# Mutational analysis of a nanobody against ribosomal protein bS20

The target is the bacterial small ribosomal subunit protein bS20.

Target sequence: MAKSKSAIKRHKQSLKRRTRNRHVRSSVRSAIKEVRSALENRNTEEAGKVLSKAASVISRAGSKGVVHRKTVARKVARLSRAVHKAAPGSA

Starting nanobody, numbered sequentially: QVQLVESGGGLVQAGGSLRLSCAASGIEFEFVTMAWYRQDPGKQRALVARIGPEGKTEYDDSVKGRFTISRDNAKNTVHLQMNSLKPEDTAVYYCNADAILKGVDYWGQGTQVTVSS

The predicted pose of the binder on its target:
Amino acid sequence: MAKSKSAIKRHKQSLKRRTRNRHVRSSVRSAIKEVRSALENRNTEEAGKVLSKAASVISRAGSKGVVHRKTVARKVARLSRAVHKAAPGSA
Amino acid sequence: QVQLVESGGGLVQAGGSLRLSCAASGIEFEFVTMAWYRQDPGKQRALVARIGPEGKTEYDDSVKGRFTISRDNAKNTVHLQMNSLKPEDTAVYYCNADAILKGVDYWGQGTQVTVSS
Repeated sequence: MAKSKSAIKRHKQSLKRRTRNRHVRSSVRSAIKEVRSALENRNTEEAGKVLSKAASVISRAGSKGVVHRKTVARKVARLSRAVHKAAPGSA
Repeated sequence: QVQLVESGGGLVQAGGSLRLSCAASGIEFEFVTMAWYRQDPGKQRALVARIGPEGKTEYDDSVKGRFTISRDNAKNTVHLQMNSLKPEDTAVYYCNADAILKGVDYWGQGTQVTVSS
């Protein structure tokens, strides 16, 4: 049986989506690793910059539907808590 | 509230082994550098071993080859495997968490290690 033009088109679009999603997930992993690497090297200025980048990458991955919104919220909250300074008078 | 709870200390004969554990809570563990320090009576705390968020380790020269630091980010724990113990390893051992981006260190209450000849 010959495949329809519609079936061939849907297959090509599925492969394109799969490749994009793989790149997006890899970007999320790389961004978080950059935060850990900057902290490992004790480079606080770089760590702050890459932490902001990581939050943005994760949020965009959520907007693209590659990362579930609850996972986005959790990961961004953890990054935010990692940089938040203690309030005056905190023990 | 941040808490670091050490365990695994005790009395051991020279040449023996101990495994120290430190359980952390109230902290974003994967983004902190964890360390073990030890303190002799009348002296300042001295670094024994450090492990970064990506697992890079650093050891005091006196313990290299005998001690191994490790971390488990899923369980929020850090460990110090101490082999070939010597009487000079006798000290109070403290768990430390360095939250660099927050500008604070956290400390446990310490656990006694005593190595008898």

Every structure and outcome here is a computed prediction, not a laboratory measurement.

## Round 1: P53R and K102S

In the P53R/K102S variant, the binder's predicted hold on the target is far weaker than that of the starting design, which remains the template. Originally, P53 in CDR2 rests against target R36, L39 and E40, while K102 in CDR3 hydrogen-bonds to the backbone of target R81. The variant cannot be placed reliably, although an arginine beside target R36 could plausibly cause crowding and repulsion.

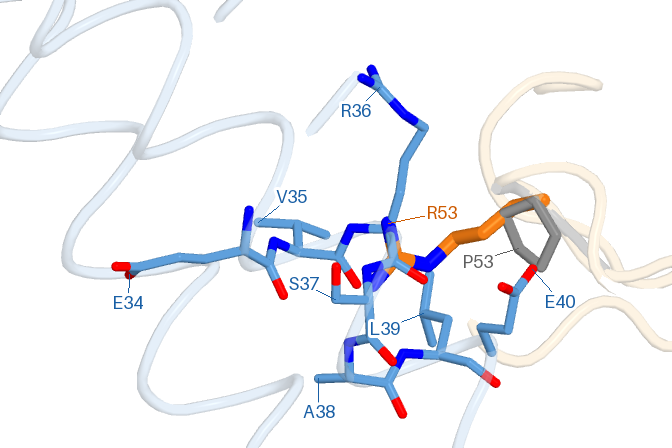
P53R overlaid on the template's pose near target R36, L39 and E40, with the old side chain gray, the new one orange and target residues blue. Throughout, dashed lines are the polar contacts of just the one model drawn; only those that persist from model to model count as bonds in the text.

## Round 2: T33V and I100F

The T33V/I100F variant is predicted to bind about as well as the template, which stays. Binder position 33 in CDR1 remains peripheral, grazing target L39 instead of R42. In CDR3, F100 keeps isoleucine's contact with target R42 and also reaches L39, while binder E28 loses target A82.

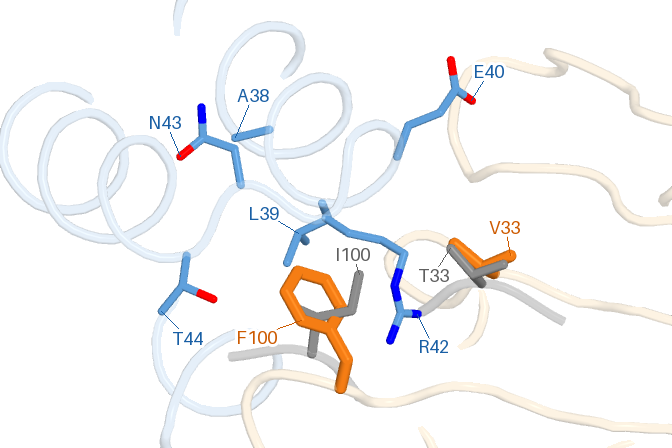
I100F and T33V near target L39 and R42.

## Round 3: T33S and I100L

For modelled binding, T33S with I100L is highly favorable, and the variant becomes the template. Binder S33 makes no steady contact, while L100 lies against target L39 instead of R42. Binder F31 gains target R78 but loses V35, L101 gains target R42, and E28 stops packing against target R81 and A82. Pairing two leucines may improve the hydrophobic fit, but neither mutation is tested alone.

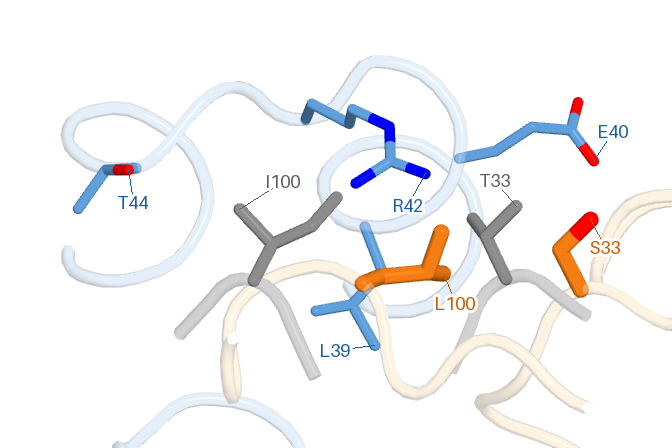
I100L and T33S near target L39 and R42.

## Round 4: G55S and K102R

The predictions make G55S with K102R a gain for binding, and both are carried forward. Where G55 only brushes target E40, S55 forms a backbone hydrogen bond to it, as does neighboring binder K56. K102 has only glancing contacts in the template, whereas R102 lies against target R81 and A82 and hydrogen-bonds to the backbones of R81 and A86. Better anchoring of either loop could explain the gain.

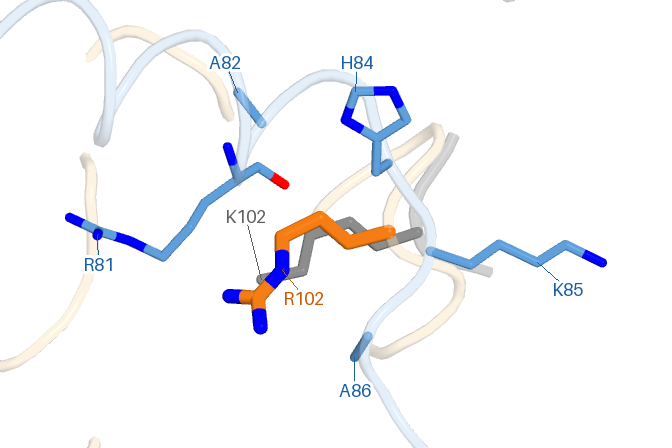
K102R near target R81, A82 and A86.

## Round 5: E54Q and L100H

With E54Q and L100H, the modelled association deteriorates sharply. Binder Q54 hydrogen-bonds to target R36 but forfeits glutamate's salt bridges to K33 and R36. Binder H100 leaves target L39 for a hydrogen bond with R42, and R102 loses its grip on target R81 and A82. The new polar contacts apparently cannot replace those lost.

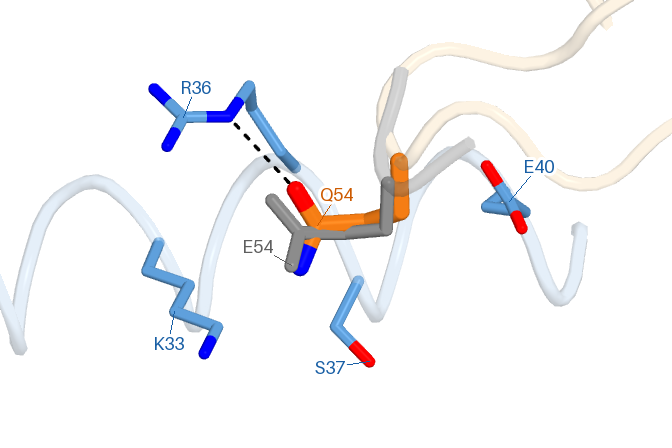
E54Q near target K33, R36, S37 and E40.

## Round 6: E28D and L100F

Carrying E28D and L100F, the binder is impaired in predicted binding relative to the template. The shorter D28 keeps the salt bridges to target R78 and R81 but no longer packs against R78. Binder position 100 shifts from target L39 to R42, and R102 loses its hydrogen bond to target R81. Preserving charge therefore seems insufficient when packing changes.

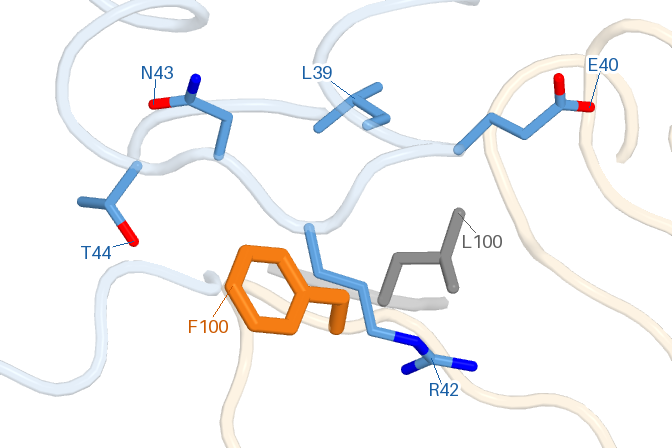
L100F near target L39 and R42.

## Round 7: G52N and L100F

In the G52N/L100F variant, the computed hold is far weaker. In the template, G52 skims target E40 and L100 meets target L39; the variant has no dependable placement. Because L100F also appears in milder outcomes, suspicion falls on G52N, which may add a side chain where CDR2 has little room.

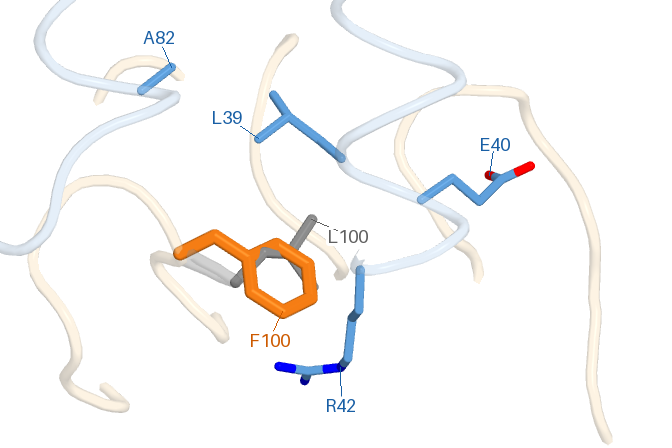
L100F overlaid on the template's pose near target L39 and R42.

## Round 8: L100V and R102Y

The L100V/R102Y variant is expected to bind far worse. The shorter V100 merely grazes target R42, and both it and binder L101 lose target L39. Y102 rests against target A86 without arginine's hydrogen bonds, so CDR3 seems to lose hydrophobic and polar anchors together.

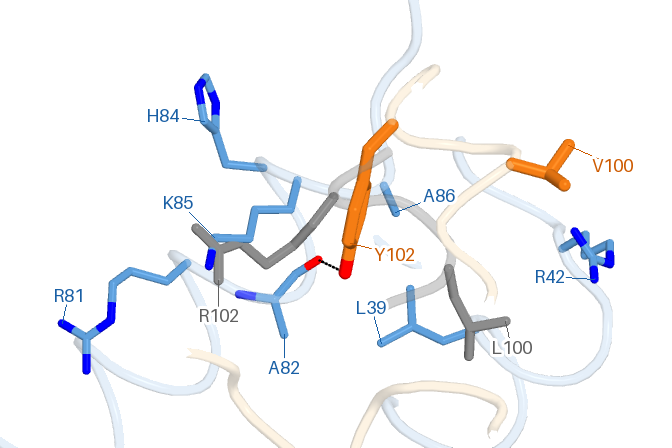
R102Y and L100V near target L39, R42, R81 and A86.

## Round 9: E28D and R102D

For predicted binding, E28D with R102D is highly unfavorable. The template's E28 pairs with target R78 and R81, and its R102 bonds to the target backbone, but the variant's contacts are unresolved. As D28 keeps its salt bridges in round 6, the short, oppositely charged D102 may be the greater burden.

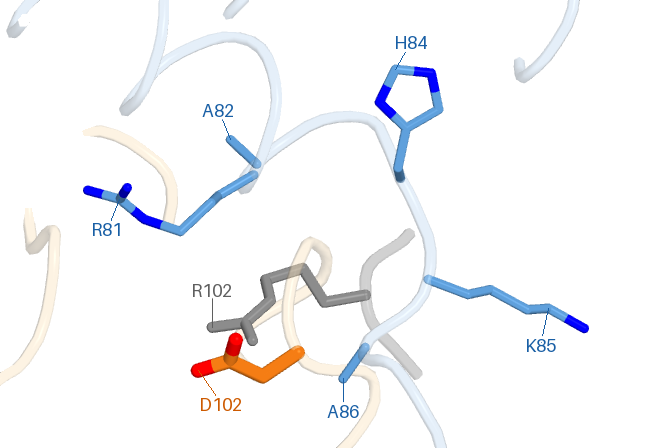
R102D overlaid on the template's pose near target R81, A82 and A86.

## Round 10: E28N and E54D

As modelled, E28N with E54D is a large loss for binding, and no reliable complex emerges. Binder N28 lacks the charge that pairs with target R78 and R81. Binder D54 keeps its charge but may be too short to bridge target K33 and R36.

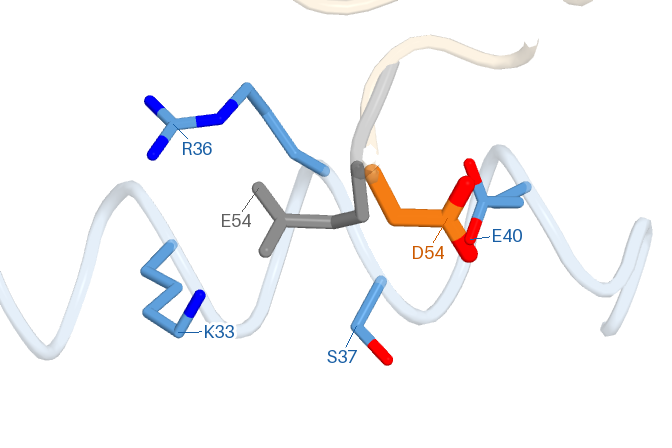
E54D overlaid on the template's pose near target K33 and R36.

## Round 11: K56I and R102D

With K56I and R102D, the predicted association deteriorates greatly, leaving the binder's position uncertain. K56I removes a positive side chain that lies against target E40, while R102D again removes the long one alongside target R81 and A82. Either could be responsible.

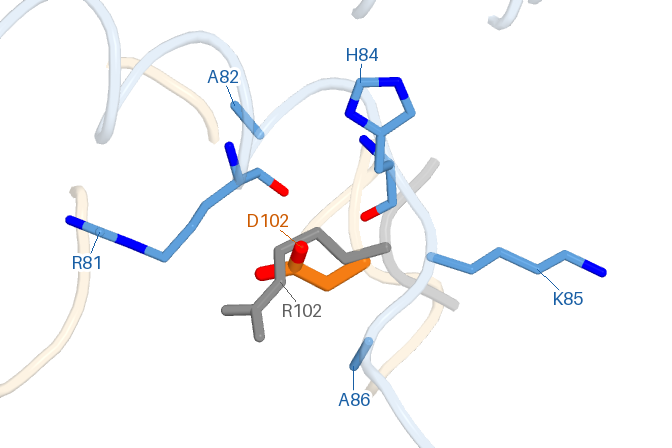
R102D superimposed on the template's pose beside target R81, A82 and A86.

## Round 12: G52P and P53V

Carrying G52P and P53V, the binder is severely impaired in computed binding. The original pair sits by target E40, with P53 also touching R36. Moving the rigid proline may distort CDR2, but there are no trustworthy new contacts to confirm this.

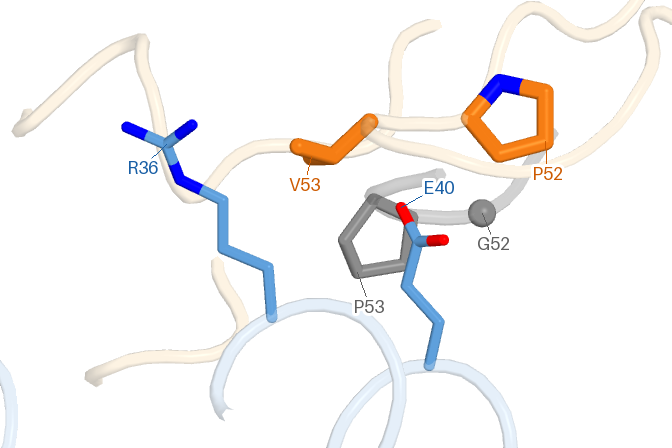
P53V and G52P near target R36 and E40.

## Round 13: D98S and Y106I

In the D98S/Y106I variant, the modelled hold is far weaker. Neither new residue keeps a steady contact, whereas D98 forms a salt bridge with target R42 and Y106 only brushes target A91. The lost bridge is the likelier cause, although binder R102 also releases target R81.

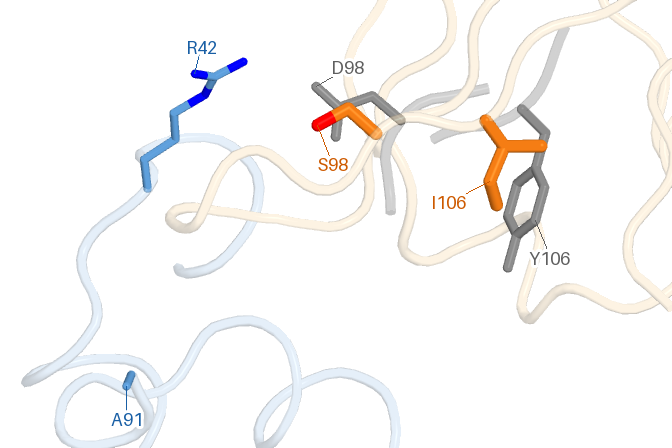
D98S and Y106I with target R42 and A91.

## Round 14: E28Q and D98Y

The E28Q/D98Y variant is predicted to bind far worse. It finds no well-defined orientation, perhaps because it removes the acidic partners of target R78, R81 and R42 at once.

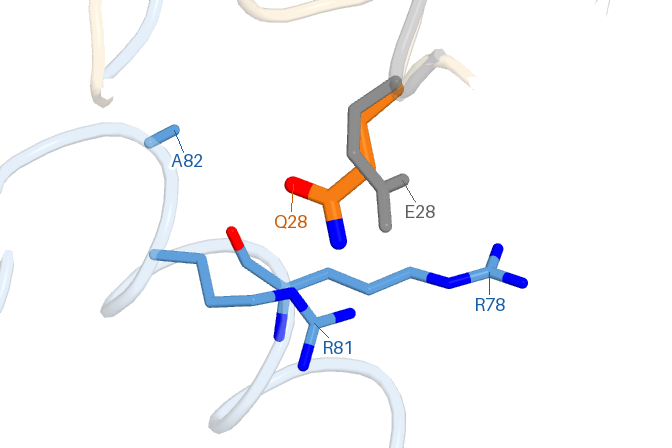
E28Q overlaid on the template's pose near target R78, R81 and A82.

## Round 15: E28V and F31Y

For computed binding, E28V with F31Y is highly unfavorable, and the new interface is unresolved. The template's F31 nestles among target I32, L39, L79 and A82, where tyrosine's hydroxyl may be costly to bury. Binder V28 also cannot form salt bridges with target R78 and R81.

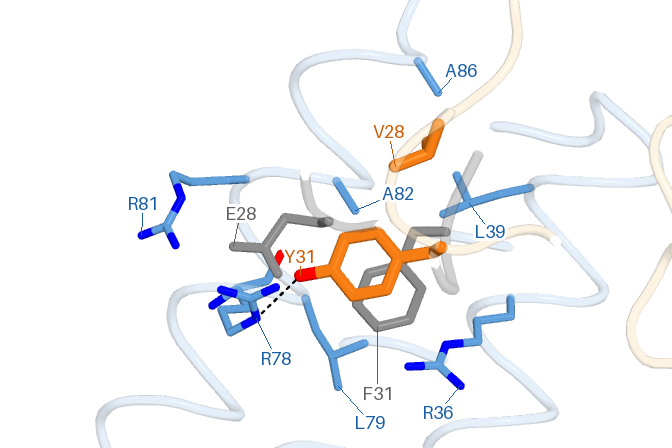
F31Y and E28V near target L39, R78, L79, R81 and A82.

## Round 16: P53E and Y106N

The predictions make P53E with Y106N a large loss for binding, with no credible bound arrangement. Binder Y106 is marginal to the interface, whereas P53 meets target R36 and E40. Variants with basic, hydrophobic and acidic replacements all fare poorly, suggesting that proline's shape matters, though each carries a second mutation.

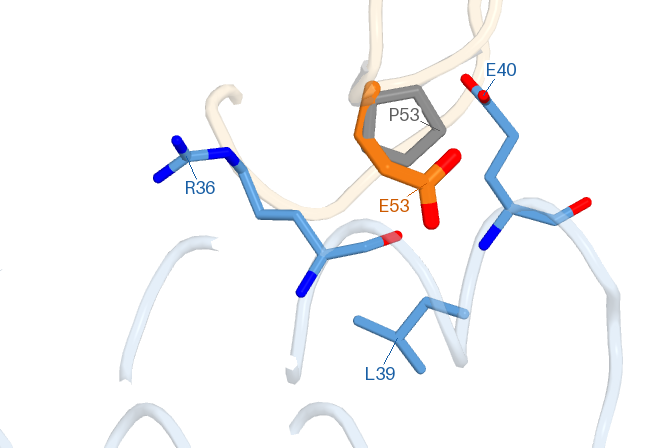
P53E overlaid on the template's pose near target R36, L39 and E40.

## Round 17: E30R and D98Y

With E30R and D98Y, the modelled association deteriorates sharply. The template's E30 and D98 form salt bridges with target R36 and R42, respectively. The variant cannot be positioned with confidence, but neither replacement can make those bridges, and R30 may repel target R36.

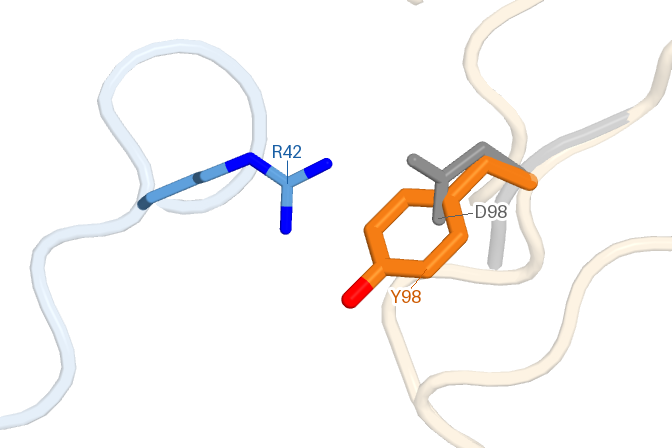
D98Y overlaid on the template's pose near target R42.

## What the predictions favor

The best design comes from round 4. It carries T33S, G55S, I100L and K102R, has a confidently modelled interface, and is predicted to bind far better than the starting nanobody.

Final sequence: QVQLVESGGGLVQAGGSLRLSCAASGIEFEFVSMAWYRQDPGKQRALVARIGPESKTEYDDSVKGRFTISRDNAKNTVHLQMNSLKPEDTAVYYCNADALLRGVDYWGQGTQVTVSS

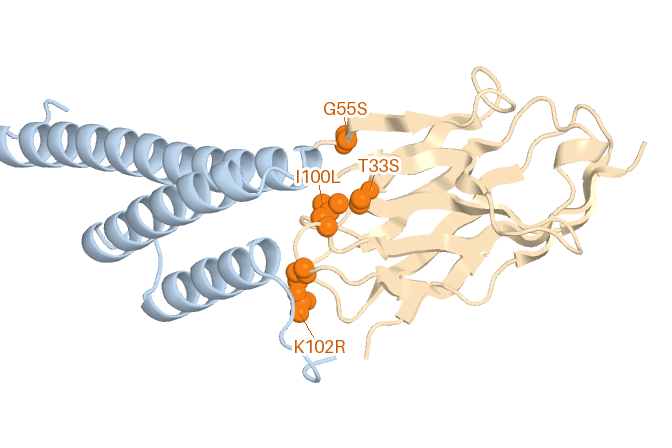
The final complex, with the target pale blue, the binder pale orange and side chains that differ from the start as orange spheres.

The predictions favor a hydrophobic center ringed by acidic residues. Binder F31 supplies an aromatic ring among target I32, L39, L79 and A82, while leucines at binder positions 100 and 101 cover target L39. Around them, binder E28 pairs with target R78 and R81, E30 with R36, E54 with K33 and R36, and D98 with R42.

CDR2 does best with G52 and P53 intact and with S55 and K56 bonding to target E40, while CDR3 favors a long arginine at 102 reaching the target backbone. The changes to avoid are neutralizing or reversing the acidic residues, disturbing the glycine–proline pair, drawing position 100 away from target L39, and placing aspartate or tyrosine at 102. Because every round pairs two mutations, these preferences for individual positions remain inferences.